# Shaping a nanobody against an RlpA-like barrel protein

Our target is a bacterial RlpA-like protein containing a double-psi beta-barrel domain.

Target sequence: MTKSTLVLATAALFLGASATQSQAQSRSGRAAYNLPSRHMTTAARYEPIGSILKVTNPHTGKTITVRVDGRGPYNGNRILDLSTGSFKALYGSLGRGVGPVKYTVIKRGK

Starting nanobody, numbered sequentially along its chain: EVQLVESGGGLVQAGGSLRLSCVASGITISARDMAWYRQPPGNERDWVATISGGPTDYADSVKGRFTVSRDNAKNTLYLQMNSLEPEDTATYYCWDYGKRIWGQGTLVTVSS

Backbone model:
């Protein structure tokens, strides 16, 4: 109640403003993983450190939110290198190795 | 078999310099996307720098002090670390994005 209700009135206006600003960049490609971490993070090809991304598995519609904490890779069609926690959340397990991904930028880093 | 082997870590005084090496076997490193990461004691592994055929990027905490380079003839990736601070104390890992492999790490300890 408190955290949801406290934020709600301003959250409604805030969400409206955020939705209007969400004409942000979207990208599609492939994702893999590297960091053995449960934190919701990724290395990113295109997005600066500190960016917040809404990341979607285009086959299932599963969506997660991650913070960019590294850069790369720059070759091929991989656009994200997720933490293991993020990859599992998005695809269910690590077994796939590499999967299809799309994302939108919620907040651009510096 | 593809291997990355880091070396060159050790004890160094604050303000000092150290060069780390990552020797690759089973792949040719030229133009590959590769990175340095580090794991401070008791913490998670953090990104330090990425090198590719084009751009090189650095974490803000090391920008201006650390330089990534490679010697294709020796199939070796380097991390030159200058103006070292106690906060740079960590195990440093080499990562290859293409093969998705880590090296075993080399420990750097910076004393104050």
């Amino acid at each position: 109640m408190t955290k949801s209700t406290l934020v709600l009135a301003t959250a409604a206006l805030f969400l409206g403003a955020s939705a209007t600003q969400s004409q942000a960049q979207s990208r599609s490609g492939r994702a893999a993983y590297n960091l053995p971490s449960r934190h919701m993070t990724t290395a990113a090809r295109y997005e600066p450190i500190g960016s917040i991304l809404k990341v979607t598995n285009p086959h299932t519609g599963k969506t997660i939110t991650v913070r960019v904490d590294g850069r790369g890779p720059y070759n091929g069609n991989r656009i994200l290198d997720l933490s293991t926690g993020s990859f599992k959340a998005l695809y269910g397990s690590l077994g796939r190795g590499v999967g299809p991904v799309k994302y939108t930028v919620i907040k651009r880093g510096k | 078999e593809v291997q990355l082997v880091e070396s060159g870590g050790g004890l160094v005084q604050a303000g000092g310099s150290l060069r780390l090496s990552c020797v690759a076997s089973g792949i040719t490193i030229s133009a590959r996307d590769m990175a340095w990461y580090r794991q401070p004691p008791g913490n998670e592994r953090d990104w330090v720098a990425t090198i590719s055929g084009g751009p090189t990027d650095y974490a803000d905490s090391v920008k201006g002090r650390f330089t990534v380079s490679r010697d294709n003839a020796k199939n070796t990736l380097y991390l030159q670390m200058n103006s070292l601070e106690p906060e740079d104390t960590a195990t440093y890992y080499c990562w290859d994005y293409g093969k998705r492999i880590w090296g075993q790490g080399t420990l750097v300890t910076v004393s104050s």

Every structure and binding effect we discuss comes from a model, and none is an experimental observation.

## Around the target's R71 to N75 loop

We begin with A31D and T50S, and predicted binding is far weaker. In the starting nanobody, A31 in CDR1 only grazes target N75, while T50 in CDR2 lies against target R71 and Y74 and hydrogen-bonds to the R71 backbone. Serine keeps the hydroxyl but lacks a methyl group that may support this fit. The model cannot place the candidate confidently, so our parent, the best design so far, stays unchanged.

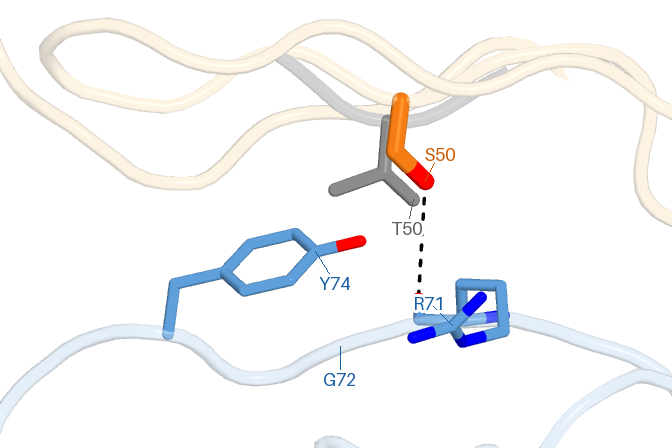
T50S beside target R71, G72 and Y74, with the old side chain gray, the new one orange and target residues blue. Dashes in these pictures mark polar contacts in a single prediction; a bond that most other predictions lack is treated as absent in the text.

Next come A31T, P55V and Y97M, a large predicted loss. The parent's P55 in CDR2 has no lasting contact, but Y97 in CDR3 rests against target G72, P73 and D81. It hydrogen-bonds to the backbone of target R71 and, through its own backbone, to target R78. With no reliable complex, we cannot assign blame.

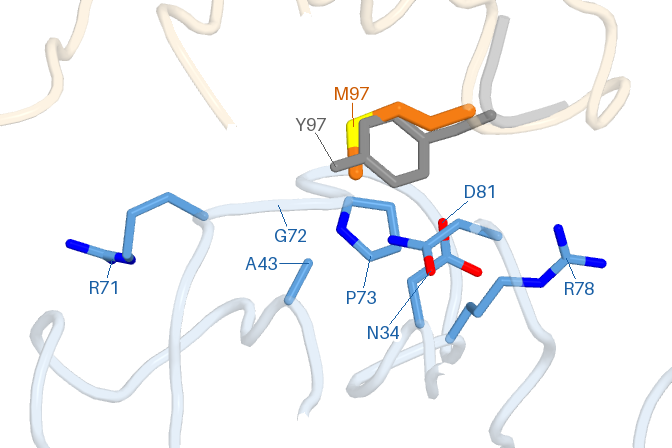
Y97M among target R71, G72, P73, R78 and D81.

With D57E, Y97G and R100K, the nanobody is much less likely to bind, by the model. The parent's D57 in CDR2 touches target R71 and hydrogen-bonds to target Y74; its R100 in CDR3 meets target A32 and bonds to the backbone of target G97. No dependable pose emerges, and removing the tyrosine ring is only one possible cause.

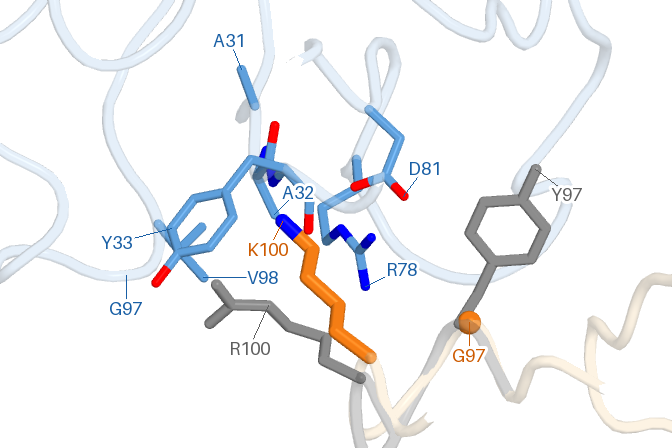
Y97G and R100K overlaid on the parent's pose, near target A32, R78, D81 and G97.

R32K, D33S and R100S also make predicted binding far weaker. Binder R32 has no steady partner, but its CDR1 neighbour D33 nestles against target P73, Y74 and N75, hydrogen-bonding to the Y74 and N75 backbone and the N75 side chain. Serine may be too short to replace that carboxylate, though the candidate's placement is uncertain.

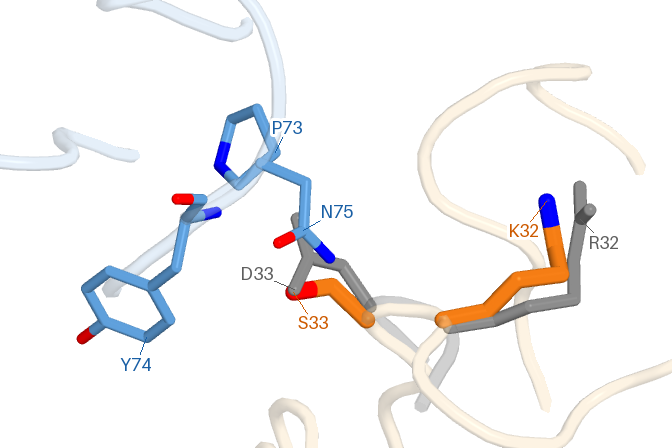
D33S and R32K laid onto the parent's pose, beside target P73, Y74 and N75.

Now take R32I with Y97M: predicted binding is about unchanged. Binder I32 brushes target N75, and framework W102 trades contact with target N34 for P36. M97 loses the bond to target R71 but keeps the packing against G72, P73 and D81 and the backbone bond to R78. So methionine can serve here, which casts suspicion on its earlier companions, A31T and P55V. We keep the parent.

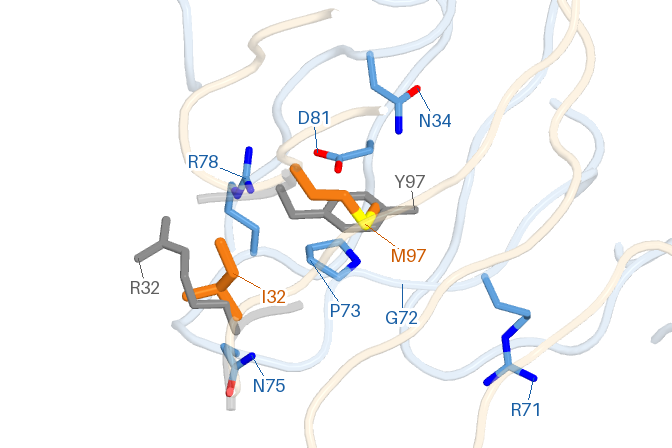
Y97M and R32I with target R71, G72, P73, N75, R78 and D81.

Pairing D33E with Y97D brings a large predicted loss, and no trustworthy complex. Glutamate keeps the charge at binder position 33, but its extra length may misalign the bonds to target Y74 and N75. Aspartate at binder position 97 would meanwhile put negative charge near target D81.

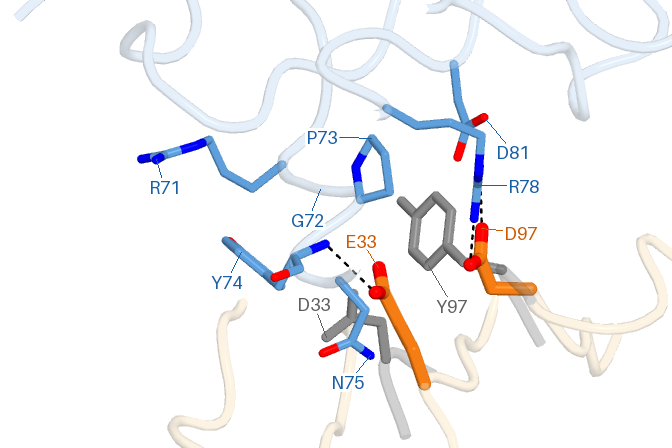
D33E and Y97D near target P73, Y74, N75 and D81.

## Beside target Y74 and R78

The candidate carrying S52K and G98R is far less likely to bind, by the model. In the parent, S52 in CDR2 sits against target Y74, and G98 in CDR3 just reaches target R78. Long, positive side chains might crowd either site, but there is no convincing pose to check.

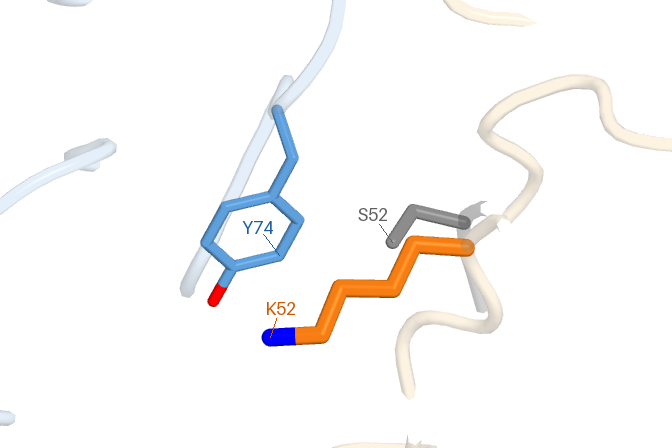
S52K next to target Y74.

S52G with R100K gives a predicted gain. Binder G52 now hardly meets target Y74, while K100 keeps the contact with target A32 and the bond to the G97 backbone, and also reaches target Y33. Extra room for Y74 could help, as could the lysine's fit; we cannot separate them. Both mutations go forward in our new parent.

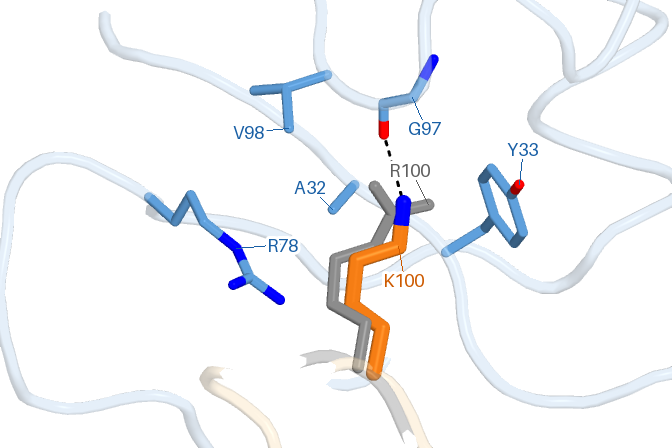
R100K among target A32, Y33, R78, G97 and V98.

On this parent, T50S, D57F and Y97R produce a large predicted loss. All three original side chains engage target R71 or its backbone. Removing an acid and adding an arginine could be unfavorable so near target R71 and R78, although the model settles on no clear arrangement.

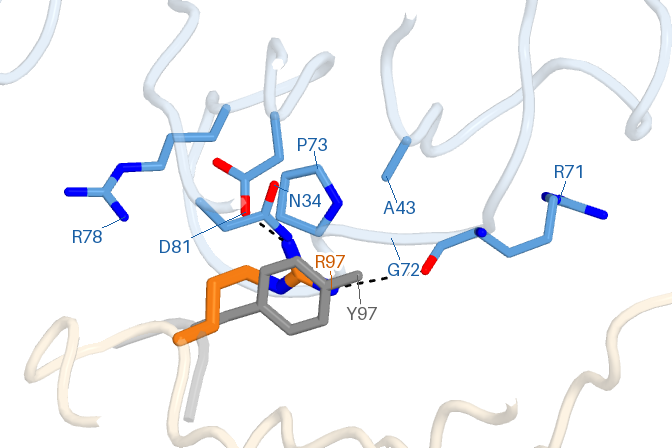
Y97R with target R71, G72, P73, R78 and D81.

G52L and G98R leave predicted binding much weaker, with the docking unresolved. The parent's glycines only skim target Y74 and R78, respectively. A light contact need not mean spare room, and glycine also allows backbone shapes that other residues resist.

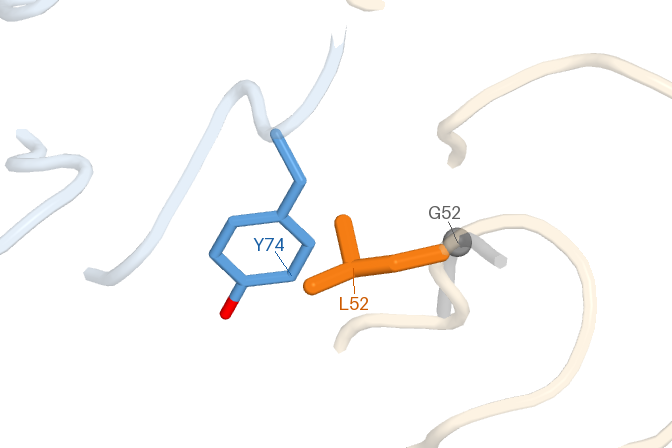
G52L superimposed on the parent's pose, beside target Y74.

Combining T50S, G52S and K100R yields a large predicted loss and no reliable pose. Notice that this is simply the starting nanobody with T50S. The drop exceeds the gain being undone, suggesting that threonine's methyl group matters for the fit against target R71 and Y74. That agrees with both earlier T50S candidates.

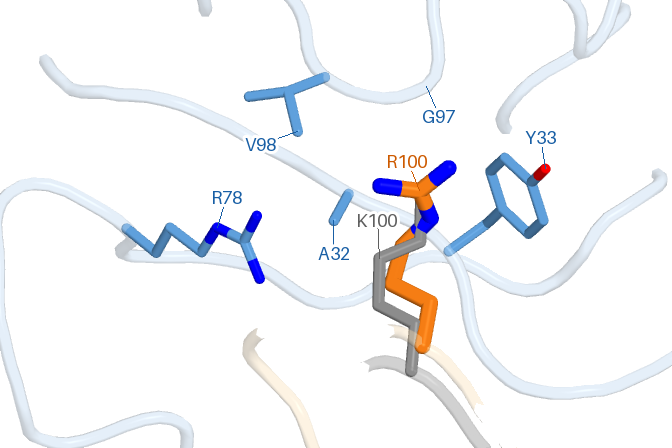
K100R near target A32, Y33, R78, G97 and V98.

## Near target P73 and D81

With A31N and Y97H, predicted binding is far weaker, and here we have a complex to inspect. Binder H97 loses the bond to the target R71 backbone and swaps packing against D81 for a hydrogen bond. Binder N31 gains a backbone bond to target N75, and D57 a salt bridge to target R71. These contacts do not readily explain the loss: added polar bonds are no guarantee of improvement.

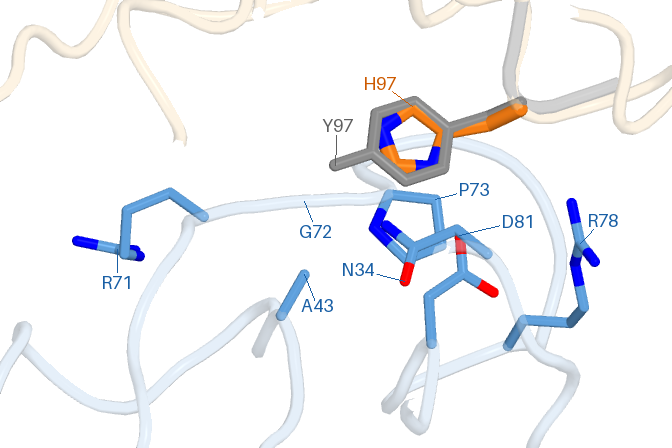
Y97H amid target R71, G72, P73, R78 and D81.

D33E, G52P and K100Y make the nanobody much less likely to bind, by the model. The longer acid may disturb the bonds around target N75, proline constrains CDR2 beside target Y74, and tyrosine brings a ring toward target A32. Without a credible pose, each remains a suspect.

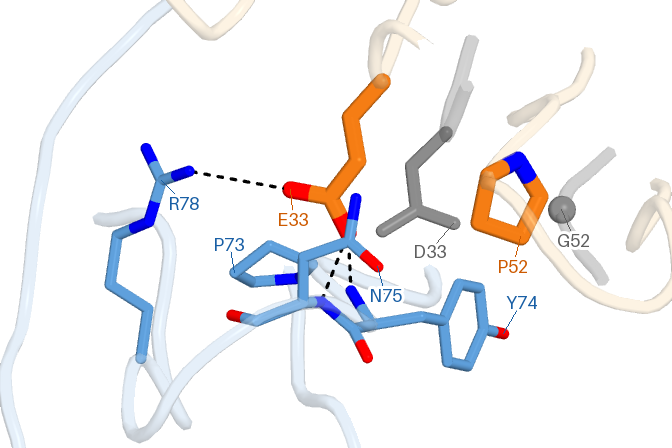
D33E and G52P beside target P73, Y74, N75 and R78.

For G98Y with K100Q, the prediction scarcely moves. Binder Y98 makes a backbone bond to target R78, and Q100 replaces packing against target Y33 with a bond to its backbone. Elsewhere, binder R45 reaches target P36 and W95 bonds to target D81. Apparently position 98 can take bulk and position 100 can do without a charge, but the parent stays.

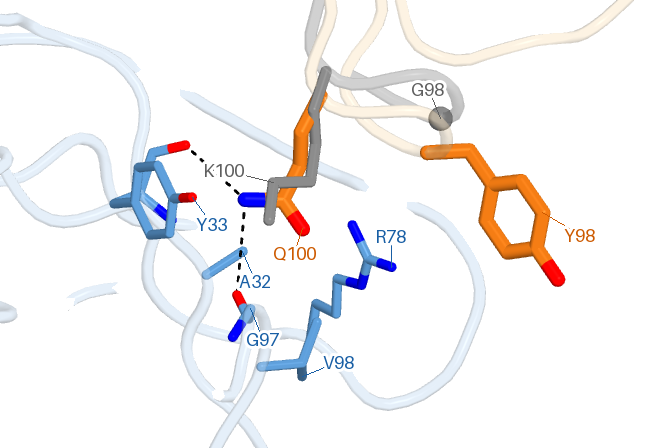
K100Q and G98Y with target A32, Y33, R78 and G97.

D33V, W95I and G98F together are a large predicted loss, leaving no well-defined complex. Valine cannot supply aspartate's side-chain hydrogen bonds, and isoleucine removes the broad CDR3 ring that lies against target N34. Since the binder just tolerated tyrosine at 98, those two mutations seem likelier causes than the phenylalanine.

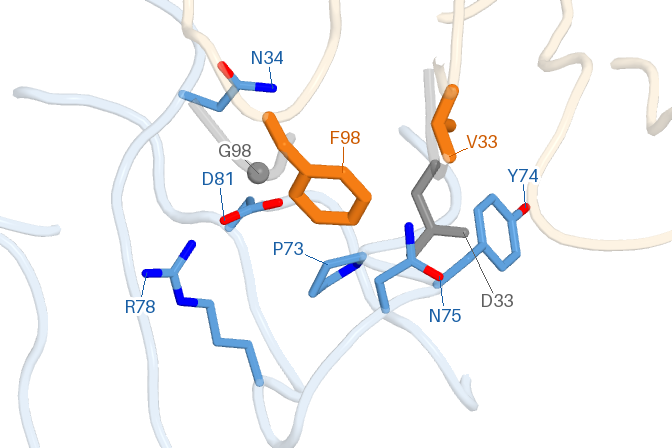
D33V and G98F near target P73, Y74, N75 and R78.

Predicted binding falls steeply with A31I, D57N and Y97K. The model offers no firm placement, but the chemistry is familiar: the binder loses an acid beside target R71 and gains a positive charge near target R78. Repulsion, lost ring packing or added bulk by target N75 could contribute.

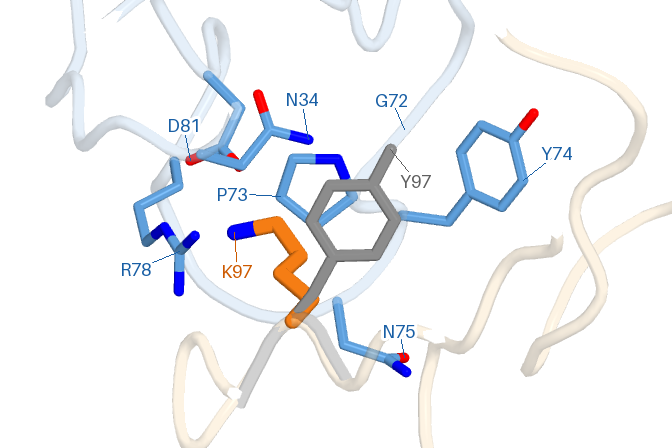
Y97K overlaid on the parent's pose, among target G72, P73, R78 and D81.

## From target A32 and G97 across to Y74

I29V, G98R and K100R leave predicted binding about level, so we retain the parent. Binder position 29 in CDR1 still has no steady contact, and R98 only grazes target R78. Binder R100 lies against target A32, G97 and the like-charged R78. Because G98R is tolerated here, its earlier losses point more toward lysine and leucine at position 52.

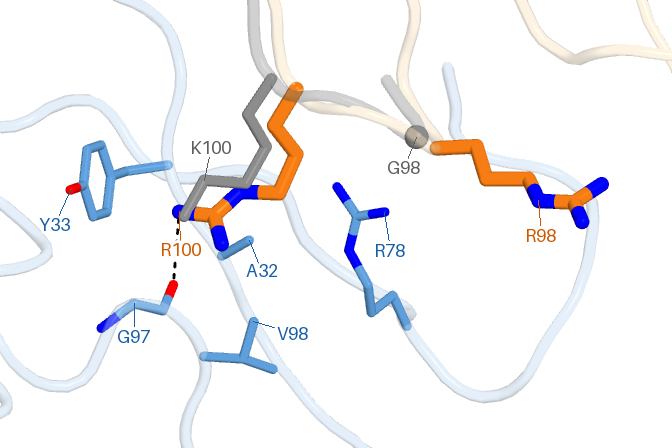
K100R and G98R beside target A32, Y33, R78 and G97.

A candidate with D33E, Y97L and K100E is far less likely to bind, by the model, and cannot be placed with confidence. It removes the ring against target P73 and reverses the charge near target A32. Every D33E candidate has now fared badly, consistent with a strict length requirement beside target N75, though the mutation never appears alone.

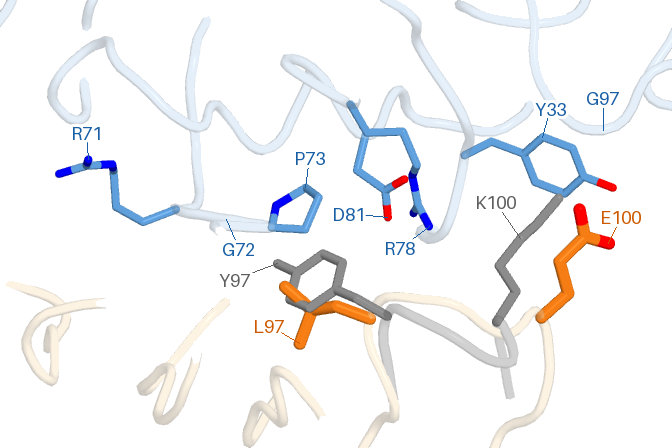
Y97L and K100E laid onto the parent's pose, near target Y33, P73, R78, D81 and G97.

With P55K, G98S and K100R, predicted binding is stronger. Binder K55 rests against target Y74, where proline made no lasting contact, while S98 only brushes target R78. R100 keeps its bond to the target G97 backbone and packs there instead of against A32 and Y33. Binder A31 gains a backbone bond to target N75, and E44 loses packing against target H39. Lysine's hydrocarbon stem against Y74 is a plausible benefit, even though K55 and R100 approach the positive target residues R71 and R78. No mutation is isolated, and all three are kept.

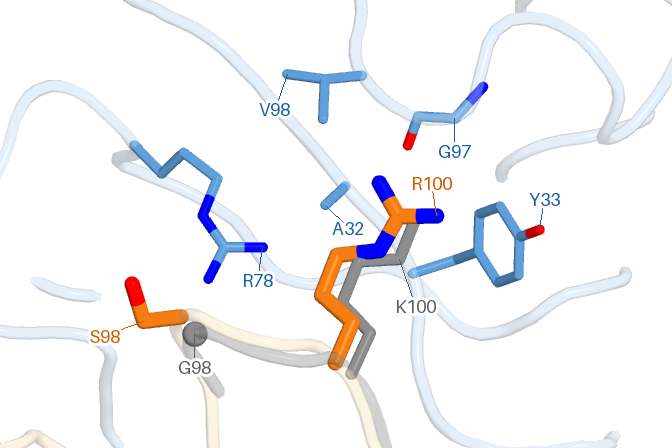
K100R and G98S with target A32, Y33, R78, G97 and V98.

## The interface as a whole

That candidate is our overall best, with predicted binding far stronger than at the start. Position 100 has returned to arginine, so the net mutations are S52G, P55K and G98S.

Final nanobody: EVQLVESGGGLVQAGGSLRLSCVASGITISARDMAWYRQPPGNERDWVATIGGGKTDYADSVKGRFTVSRDNAKNTLYLQMNSLEPEDTATYYCWDYSKRIWGQGTLVTVSS

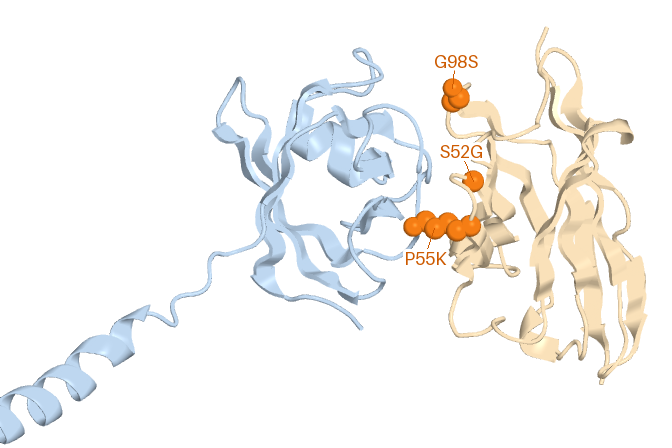
The whole final complex, with the target pale blue, the binder pale orange and side chains that differ from the start as orange spheres.

So what does this target want? The predictions favor a close fit to its R71 to N75 loop. On the binder, that means a short carboxylate at 33, threonine at 50, aspartate retained at 57, and tyrosine at 97, where methionine can also serve. Binder W95 and framework residues Y37, E44, R45 and W102 cover the target's N34 to H39 stretch, while W47 meets target I49, G70 and R71. Those framework positions remain untested.

Around this core, the predictions favor glycine at 52, lysine at 55 and serine at 98 in combination. Position 98 also accepts larger residues, and position 100 accommodates arginine, lysine or glutamine, all long hydrogen-bond donors that reach the target G97 backbone. Although most of the evidence comes from combined mutations, the predictions argue against replacing D33, trimming T50 to serine, putting bulk or proline at 52, or placing glycine, histidine or a charged residue at 97.